How a Helix-and-Strand Patch on an OmpR/PhoB-Type Domain Responds to Antibody Mutations

The target is an OmpR/PhoB-type domain-containing protein from an unclassified Leptolyngbya, and the binder is an antibody Fv with a heavy chain (HC) and a light chain (LC).

Target sequence: MARQARSETLMLEDLFLKSGRSTIVDYQTMKDCVGIDLREKRYLMRSVKRRLWNLHQICVSPVQDKGYYIHG

Starting binder, each chain numbered sequentially from its own first residue: VH: QVQLQQPGTELVKPGASVKLSCKASGYFSTYYDMHWVKQRPGQGLEWIGHIIPGNGNTNYNEKFKRMATLTVDKSSSTAYMQLSSLTSEDSAVYYCARDLSDDSDYLYYWGQGTSVTVSS VL: EIQMTQTTSSLSASLGDRVTISCRASQDNSFFLNWYQQKPDGTVKLLIYYLSNLASGVPSRFSGSGSGTDYSLTISNLEQEDIATYFCQQIDDDIWTFGGGTKLEIK

The predicted pose of the binder on its target:
Amino acid sequence: MARQARSETLMLEDLFLKSGRSTIVDYQTMKDCVGIDLREKRYLMRSVKRRLWNLHQICVSPVQDKGYYIHG
Amino acid sequence: QVQLQQPGTELVKPGASVKLSCKASGYFSTYYDMHWVKQRPGQGLEWIGHIIPGNGNTNYNEKFKRMATLTVDKSSSTAYMQLSSLTSEDSAVYYCARDLSDDSDYLYYWGQGTSVTVSS
Amino acid sequence: EIQMTQTTSSLSASLGDRVTISCRASQDNSFFLNWYQQKPDGTVKLLIYYLSNLASGVPSRFSGSGSGTDYSLTISNLEQEDIATYFCQQIDDDIWTFGGGTKLEIK
Repeated sequence: MARQARSETLMLEDLFLKSGRSTIVDYQTMKDCVGIDLREKRYLMRSVKRRLWNLHQICVSPVQDKGYYIHG
Repeated sequence: QVQLQQPGTELVKPGASVKLSCKASGYFSTYYDMHWVKQRPGQGLEWIGHIIPGNGNTNYNEKFKRMATLTVDKSSSTAYMQLSSLTSEDSAVYYCARDLSDDSDYLYYWGQGTSVTVSS
Repeated sequence: EIQMTQTTSSLSASLGDRVTISCRASQDNSFFLNWYQQKPDGTVKLLIYYLSNLASGVPSRFSGSGSGTDYSLTISNLEQEDIATYFCQQIDDDIWTFGGGTKLEIK
């Protein structure tokens, strides 16, 4: 059986897809989505980054103390 | 601009412990990720572990888990690595390094390293 | 844990050459592939992050590429200041792993 993505990973992936390119997804919005401060769970956000890149060719970059910028 | 300041040298005897410091100047955030990296003479870089200052969460390379302890003093913006039960194989340069922002996945700021020599 | 292999430990080239340094990972995790430069005095700096992104202040003659488990750092016009050791590095399951390094010397 293929390895399943965590539900939080899929919820965050969807959040980034819905937010659109050239926007910022802030840490509070992510915490409201999955109940986790992603600054404390780096491995979860790495899973999201990998899926965004591999499946959608979307790169995100951290913005100090704000969240992630979704590149255009 | 962030600078990481490390003492240049430490001399220690076999079996002893040493506590290495890494003082950050400039911007400080409780969510930055401070890493420690070992390099023996003529060898490559070897990751030891990292710590998140805000919550104290750590992760270690299994190889170093029994000898290295990472801590942080937030009031002085100083990270520490204690190495215990040192042998001559622990003679190396030890770097601290920090990510660019509090959740990036690469080591942007590097200290100049502390040269630790373990000898009788 | 991911193993990172740089099979060429030492490489000599002439000024102006196009130089390629190779890195192989034991598993595909290509997005989290970074490159670092260590000068002879021990100074380390980031060159490339997230496979192919040039770090701030790094000359455009440096580039990163790769897919699957095979990655490359390319210097398109070798300069004297590029004498250094180059390390690839990857992250898997919050374990940070460096390649063994490739020492670059000018003929």

Every structure and every binding outcome here is computed, and nothing has been measured. Residues tagged HC or LC are the binder's; untagged ones are the target's.

Q: Is this binder improved by HC S29G/Y31S? In the starting design, HC S29 only grazes Q64 and D65, while HC Y31 lies against R39 and its backbone hydrogen-bonds to R42.

A: It appears not; predicted binding worsens, and the starting design remains the running best. HC G29 has no lasting contact. HC S31 keeps both of tyrosine's listed contacts, so the contacts alone don't explain the drop. Serine is much smaller than tyrosine, and may simply cover less of R39.

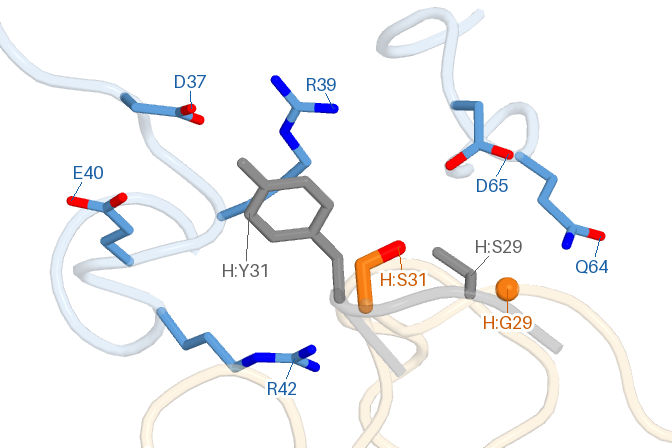
Close-up of HC Y31S and HC S29G with target residues including R39, R42, Q64 and D65; the old side chains are gray, the new ones orange and the target's residues blue. Each close-up shows one of several predicted models, with close polar atoms joined by dashes; only those that persist from model to model count as bonds in the text.

Q: Explain whether the HC Y27R/HC N57R/LC F32G variant is predicted to gain or lose affinity for the target compared with the running best. HC Y27 hydrogen-bonds to Q64 and D65 and rests on Q64. HC N57 touches nothing lasting. LC F32 lies across R46, K49 and R50.

A: It loses affinity, by a large predicted margin, and is not carried forward. The model can't place this candidate reliably, so no new contacts can be read. One likely factor is LC F32G: glycine has no side chain to cover the three basic residues that phenylalanine covered.

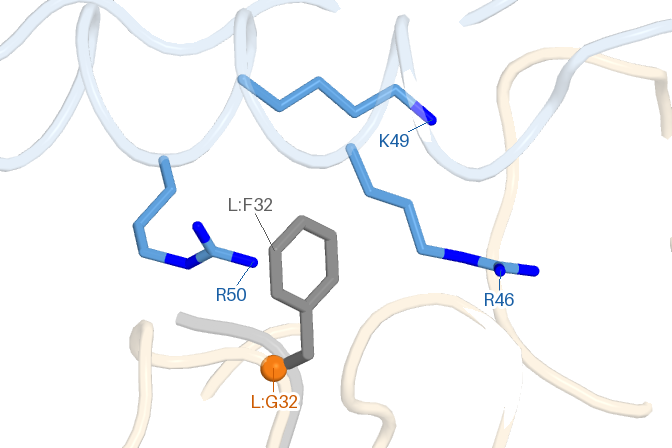
Close-up of LC F32G, the variant laid onto the earlier design's pose, with target residues R46, K49 and R50.

Q: Is HC S104G/D105S an upgrade over the running best for binding? HC S104 brushes R42 and P62. HC D105 sits against R46 and forms salt bridges with R46 and K49.

A: No, it's a downgrade, and a large one by prediction; the running best stays. The candidate has no dependable modelled placement. Serine carries no charge, so the probable cost is the loss of the salt bridges to R46 and K49, though HC S104G changes at the same time.

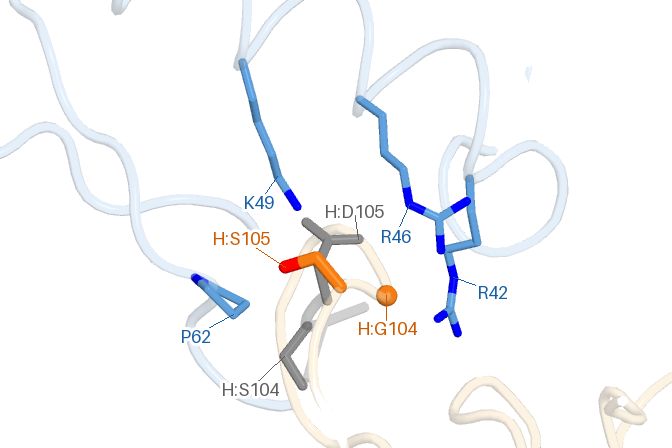
Close-up of HC D105S and HC S104G, the variant laid onto the earlier design's pose, with target residues R42, R46, K49 and P62.

Q: Is this binder improved by HC L100I/S101P? HC L100 skims Q64, and HC S101 rests on it more firmly.

A: It appears not; predicted binding worsens, and the running best is unchanged. HC I100 now makes a backbone hydrogen bond to R42, and HC P101 lightly touches R42. Nearby, HC D103 gains a backbone hydrogen bond to R42 and contact with P62, and HC S104 hydrogen-bonds to R46. With this many gains, the contacts don't explain the loss.

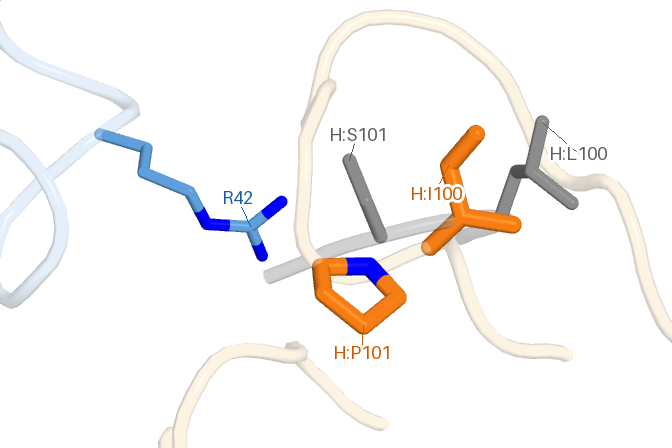
Close-up of HC S101P and HC L100I, the old binder laid onto the new pose, with target residue R42.

Q: Explain whether the HC Y27F/LC D93G variant is predicted to gain or lose affinity for the target compared with the running best. HC Y27 hydrogen-bonds to Q64 and D65 and rests on Q64; LC D93 has no lasting contact.

A: It gains affinity, according to the prediction, and becomes the running best. HC F27 lacks tyrosine's hydroxyl and only skims Q64. LC G93 now makes a backbone hydrogen bond to R46, which may repay what HC F27 gives up. The two mutations came together, so neither can be credited alone.

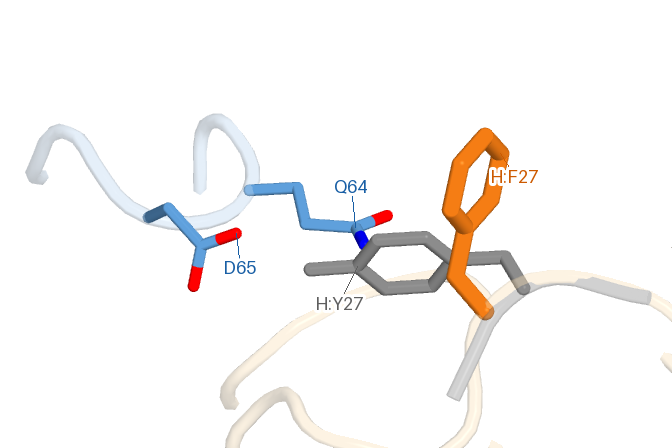
Close-up of HC Y27F with target residues Q64 and D65.

Q: Is HC F27Y/S101N/D103G an upgrade over the running best for binding? HC F27 skims Q64, and HC S101 lightly touches P62 and Q64. HC D103 does far more: salt bridges to R42 and K49, a hydrogen bond to Y68, a backbone hydrogen bond to K49, and contact with R42 and Y68.

A: No, it's a sideways move; predicted binding is about the same, and the running best stays. HC Y27 settles on Q64 and HC N101 on P62 and Q64, while HC G103 merely grazes R42, K49 and Y68. The larger, polar side chains at 27 and 101 may offset the charge lost at 103.

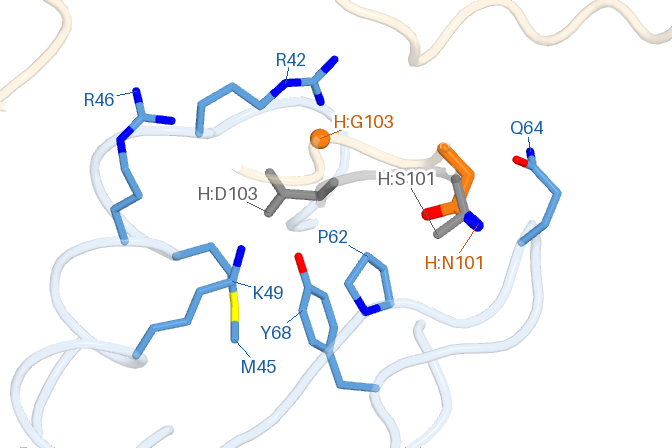
Close-up of HC D103G and HC S101N with target residues including R42, K49, P62, Q64 and Y68.

Q: Is this binder improved by HC Y32L/HC S101N/LC D28L? HC Y32 slightly touches R42, HC S101 slightly touches P62 and Q64, and LC D28 has no lasting contact.

A: It appears so; binding is predicted to improve, and this candidate becomes the running best. HC L32 grazes R42 and Q64, HC N101 sits against P62, and LC L28 still touches nothing lasting. HC S104 gains contact with R42 and a backbone hydrogen bond to R46, whereas HC D103 loses its salt bridge to R42 and LC N29 its hydrogen bond to R50. Asparagine's greater size probably helps it reach P62, but the gain belongs to the set.

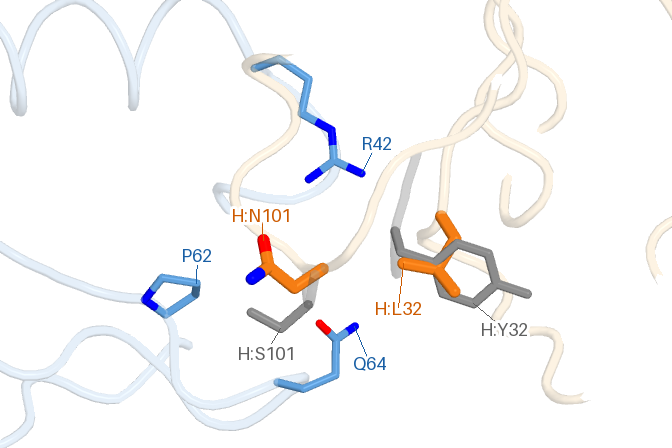
Close-up of HC S101N and HC Y32L with target residues R42, P62 and Q64.

Q: Explain whether the HC G54R/D103G variant is predicted to gain or lose affinity for the target compared with the running best. HC G54 has no lasting contact. HC D103 forms a salt bridge with K49, hydrogen-bonds to Y68 and touches P62.

A: It loses affinity in the prediction, and the running best stays. HC R54 forms a salt bridge with D37 and lies against E40, but it also sits near the positive charge of R39. HC G103 keeps only a backbone hydrogen bond to K49. The new pairing with D37 seemingly doesn't cover the losses, which include HC Y31's contacts with E40.

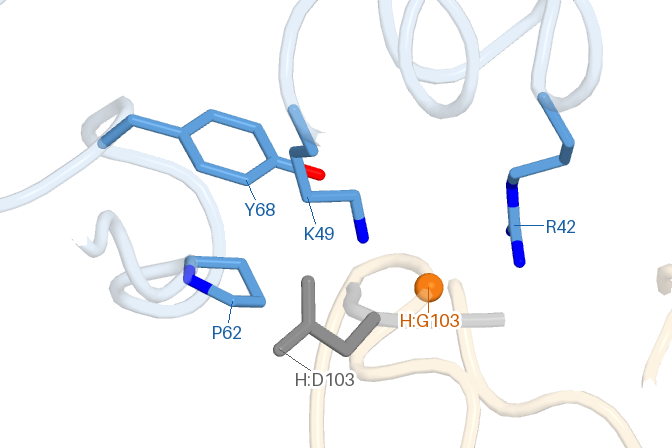
Close-up of HC D103G with target residues R42, K49, P62 and Y68.

Q: Is HC N55R/D102N an upgrade over the running best for binding? HC N55 just reaches E40. HC D102 is a hub: its side chain hydrogen-bonds to Y27, Q64 and the backbone of D65, its backbone bonds to R42 and Q64, and it rests on Y27, R39 and Q64, despite sitting near the like charge of D65.

A: No, it's a downgrade, predicted to be large, and it is dropped. HC R55 finds no lasting contact. HC N102 keeps the backbone bond to R42 and a hydrogen bond to D65, but loses its contacts with Y27, R39 and Q64. Asparagine is close to aspartate in size but uncharged, so the missing negative charge may matter on this basic surface, even though it also eases the repulsion from D65.

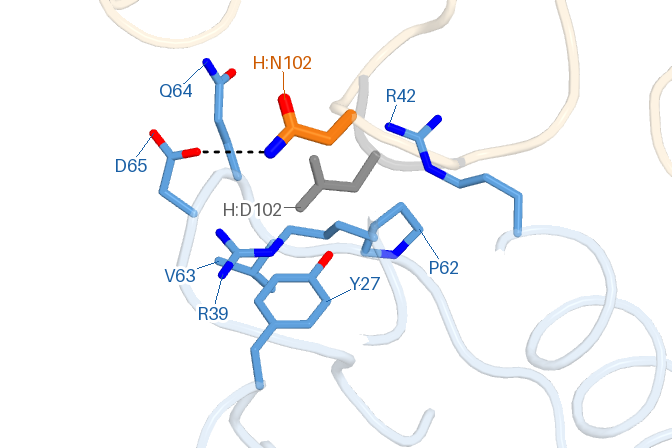
Close-up of HC D102N with target residues including Y27, R39, R42, Q64 and D65.

Q: Is this binder improved by LC F32W/I91D? LC F32 lies against R46 and R50, and LC I91 against R46.

A: It appears not; predicted binding worsens greatly, and the running best stays. The model offers no reliable placement, so the new contacts are unknown. Charge alone would favor an aspartate near R46, so the cause remains open.

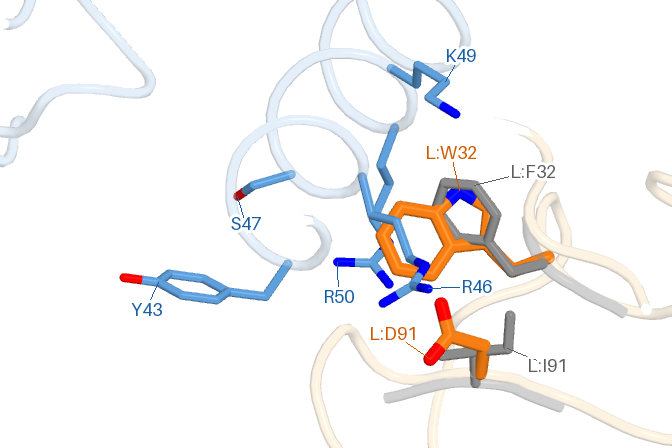
Close-up of LC F32W and LC I91D, the variant laid onto the earlier design's pose, with target residues including Y43, R46, K49 and R50.

Q: Explain whether the HC D99P/HC S104R/LC D94E variant is predicted to gain or lose affinity for the target compared with the running best. HC D99 glances off R42. HC S104 touches R42 and makes a backbone hydrogen bond to R46. LC D94 forms a salt bridge with R46.

A: It loses affinity, heavily by prediction, and is set aside. HC P99 has no lasting contact. HC R104 keeps the backbone bond, hydrogen-bonds to the backbone of R39 and lies against R39 and R42, while LC E94 forms salt bridges with both R42 and R46. The contact list looks rich, but HC R104 puts a positive charge among arginines, and repulsion there is a plausible cost.

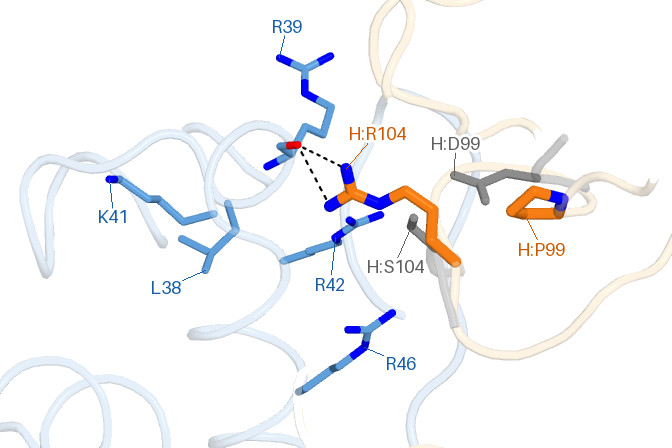
Close-up of HC S104R and HC D99P with target residues including R39, K41, R42 and R46.

Q: Is HC Y31R/LC F32W an upgrade over the running best for binding? HC Y31 rests on R39 and E40, hydrogen-bonds to E40 and makes a backbone hydrogen bond to R42. LC F32 lies against R46 and R50.

A: No, it's a downgrade, again large in the prediction, and the running best stays. HC R31 swaps all its old contacts for a salt bridge with D65, and LC W32 sits on R46 and K49. HC D102 also loses its contacts with Y27 and R39. One salt bridge probably can't replace the broad surface tyrosine covered.

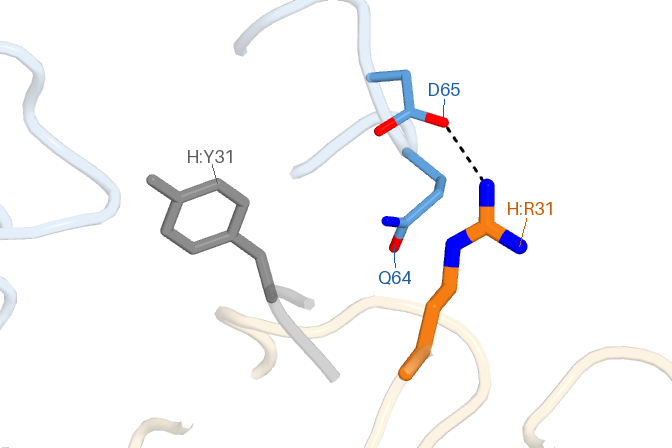
Close-up of HC Y31R, the old binder laid onto the new pose, with target residues Q64 and D65.

Q: Is this binder improved by HC D33Y/L100Y? HC D33 forms a salt bridge with R42, and HC L100 has no lasting contact.

A: It appears so; binding is predicted to improve, and this candidate becomes the running best. HC Y33 lies against R42 and hydrogen-bonds to the backbone of R39, while HC Y100 still touches nothing lasting. HC D102 now forms a salt bridge with R42. Tyrosine's aromatic ring suits an arginine, and the negative charge R42 loses at 33 appears to be supplied by HC D102 instead.

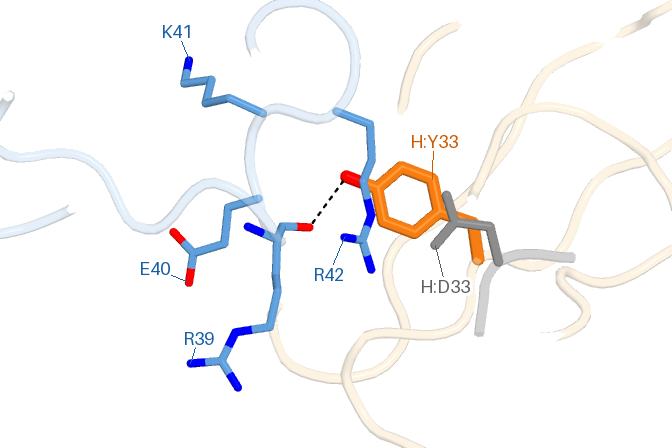
Close-up of HC D33Y with target residues R39, E40, K41 and R42.

Q: Explain whether the HC D102E/LC F32L variant is predicted to gain or lose affinity for the target compared with the running best. HC D102 now has a salt bridge to R42, side-chain hydrogen bonds to Y27, Q64 and the backbone of D65, and backbone bonds to R42, Q64 and Y68. LC F32 rests on R46 and K49.

A: It loses affinity, by a large predicted margin, and is not kept. HC E102 holds on to Y27, the backbone of D65 and the backbone bond to R42, but loses the salt bridge and its other bonds to Q64 and Y68. LC L32 touches only R46. Glutamate has the same charge, so its extra length is the likelier problem at 102.

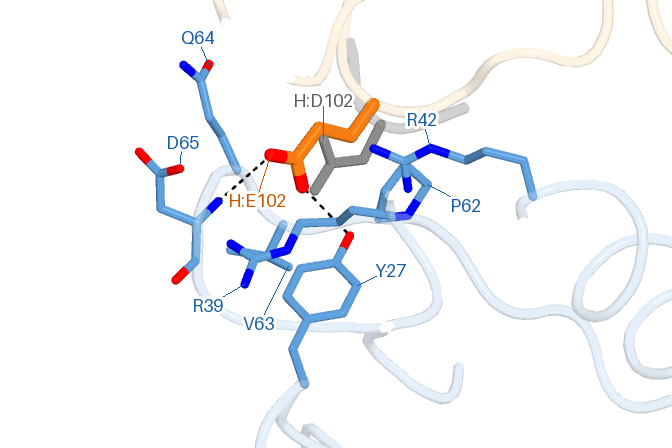
Close-up of HC D102E with target residues including Y27, R39, R42, Q64 and D65.

Q: Is HC N55K/LC Q27F/LC D94Y an upgrade over the running best for binding? HC N55 just reaches E40, LC Q27 has no lasting contact, and LC D94 forms a salt bridge with R46 and rests on Y43.

A: No, it's a downgrade, and the predicted drop is large; the running best stays. HC K55 gains a salt bridge with E40, LC F27 only brushes R3, and LC Y94 only brushes Y43 and R46. Tyrosine is neutral, so the lost charge pairing with R46 may outweigh the new one at E40.

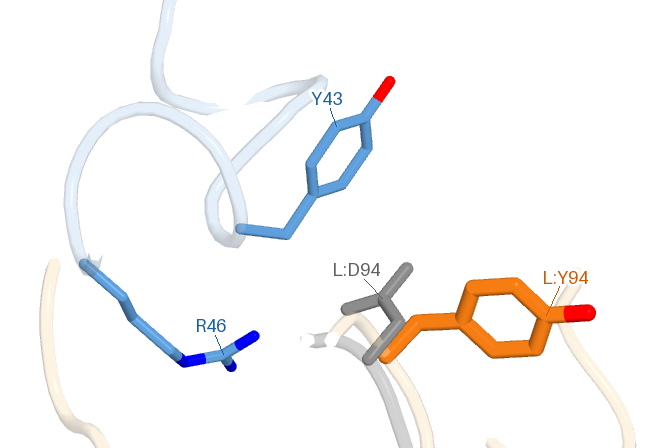
Close-up of LC D94Y with target residues Y43 and R46.

Q: Is this binder improved by HC Y33D/HC S104D/LC G93D? HC Y33 lies against R42 and hydrogen-bonds to the backbone of R39. HC S104 touches R42, and both it and LC G93 make backbone hydrogen bonds to R46.

A: It appears not; predicted binding worsens greatly, and the running best stays. HC D33 only grazes R42, and LC D93 trades its bond to R46 for a faint touch on R3. HC D104 adds a salt bridge with R46, yet the extra negative charge evidently doesn't make up for the contacts lost.

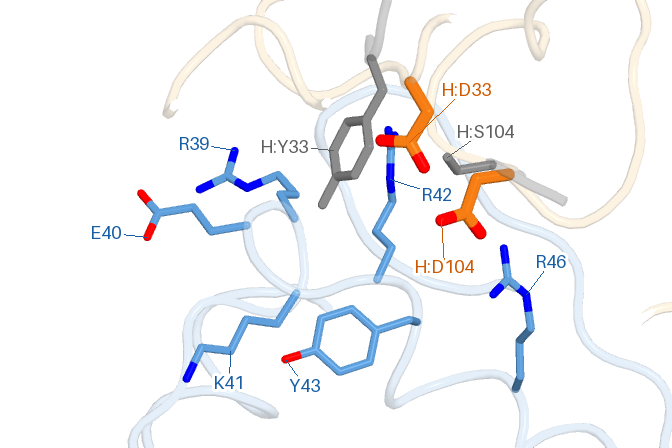
Close-up of HC S104D and HC Y33D with target residues including R39, E40, R42 and R46.

Q: Explain whether the HC D105H/LC N29R/LC F32R variant is predicted to gain or lose affinity for the target compared with the running best. HC D105 forms salt bridges with R46 and K49, LC N29 hydrogen-bonds to R50, and LC F32 rests on R46 and K49.

A: It loses affinity, with a large predicted drop, and is discarded. No trustworthy placement emerges. The set removes a negative charge and adds two arginines opposite R46, K49 and R50, so charge repulsion is the likely trouble.

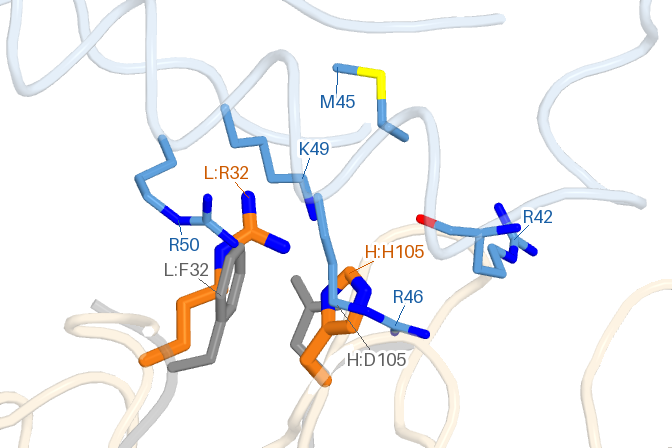
Close-up of LC F32R and HC D105H, the variant laid onto the earlier design's pose, with target residues including R46, K49 and R50.

Q: Is HC D102L/LC W96D an upgrade over the running best for binding? HC D102 keeps its salt bridge to R42 and its hydrogen bonds around Y27, Q64 and D65; LC W96 slightly touches R46.

A: No, it's a downgrade, and a large one by prediction. The model can't settle on a placement. Leucine has neither charge nor polar groups, so it can't replace aspartate's salt bridge or side-chain hydrogen bonds.

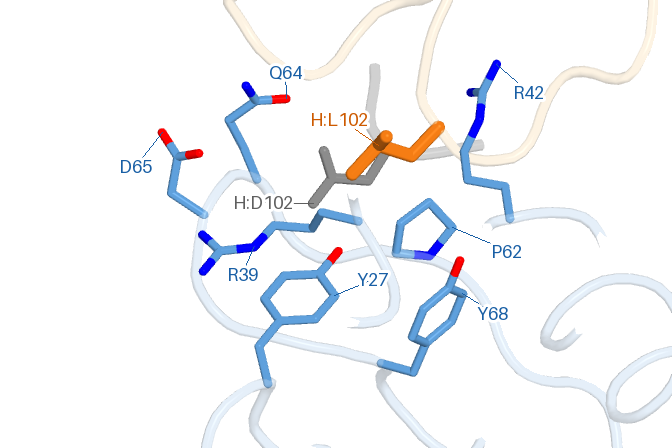
Close-up of HC D102L with target residues including Y27, R42, Q64, D65 and Y68.

The overall best is therefore the candidate that brought in HC D33Y/L100Y on top of HC Y27F/Y32L/S101N and LC D28L/D93G. It is predicted to bind far better than the starting design.

Final binder: VH: QVQLQQPGTELVKPGASVKLSCKASGFFSTYLYMHWVKQRPGQGLEWIGHIIPGNGNTNYNEKFKRMATLTVDKSSSTAYMQLSSLTSEDSAVYYCARDYNDDSDYLYYWGQGTSVTVSS VL: EIQMTQTTSSLSASLGDRVTISCRASQLNSFFLNWYQQKPDGTVKLLIYYLSNLASGVPSRFSGSGSGTDYSLTISNLEQEDIATYFCQQIDGDIWTFGGGTKLEIK

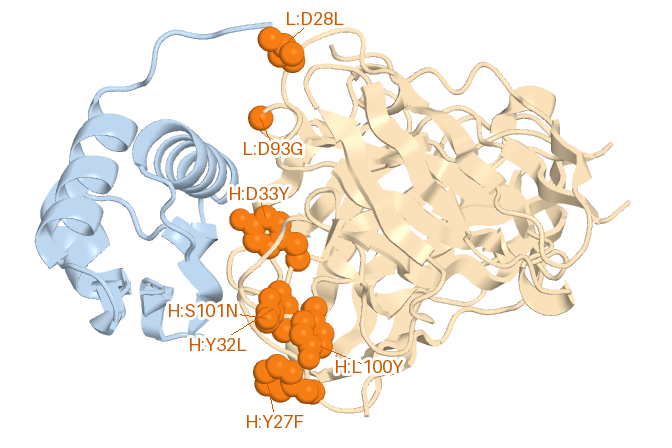
The whole final complex, with the target in pale blue, the binder in pale orange and the side chains that differ from the start as orange spheres.

What does this target want from a binder? Its site is rich in arginine and lysine, and the predictions favor meeting it with well-placed acids and aromatic rings. HC D102 and HC D105 carry the heavy chain's charge pairing with R42, R46 and K49. Asparagine, glutamate and leucine at 102, and serine and histidine at 105, all came in candidates that fell far behind, though always with partner mutations. LC D94 pairs with R46, and candidates with glutamate or tyrosine there also fell far.

Aromatic residues are favored at HC 31, HC 33 and LC 32. At LC 32, glycine, tryptophan, leucine and arginine all appeared in much weaker candidates, again never alone. HC 104 seems to want a small, neutral serine, since glycine, arginine and aspartate all came with large losses. HC 27 accepts tyrosine or phenylalanine, HC 101 accepts asparagine, and LC 93 does well as glycine.

Above all, avoid adding positive charge: every candidate with a new arginine or lysine was predicted to be worse, even when it gained a salt bridge to D37, E40 or D65. More acid isn't automatically better either, as HC S104D and LC I91D suggest. A longer list of contacts doesn't guarantee a better prediction.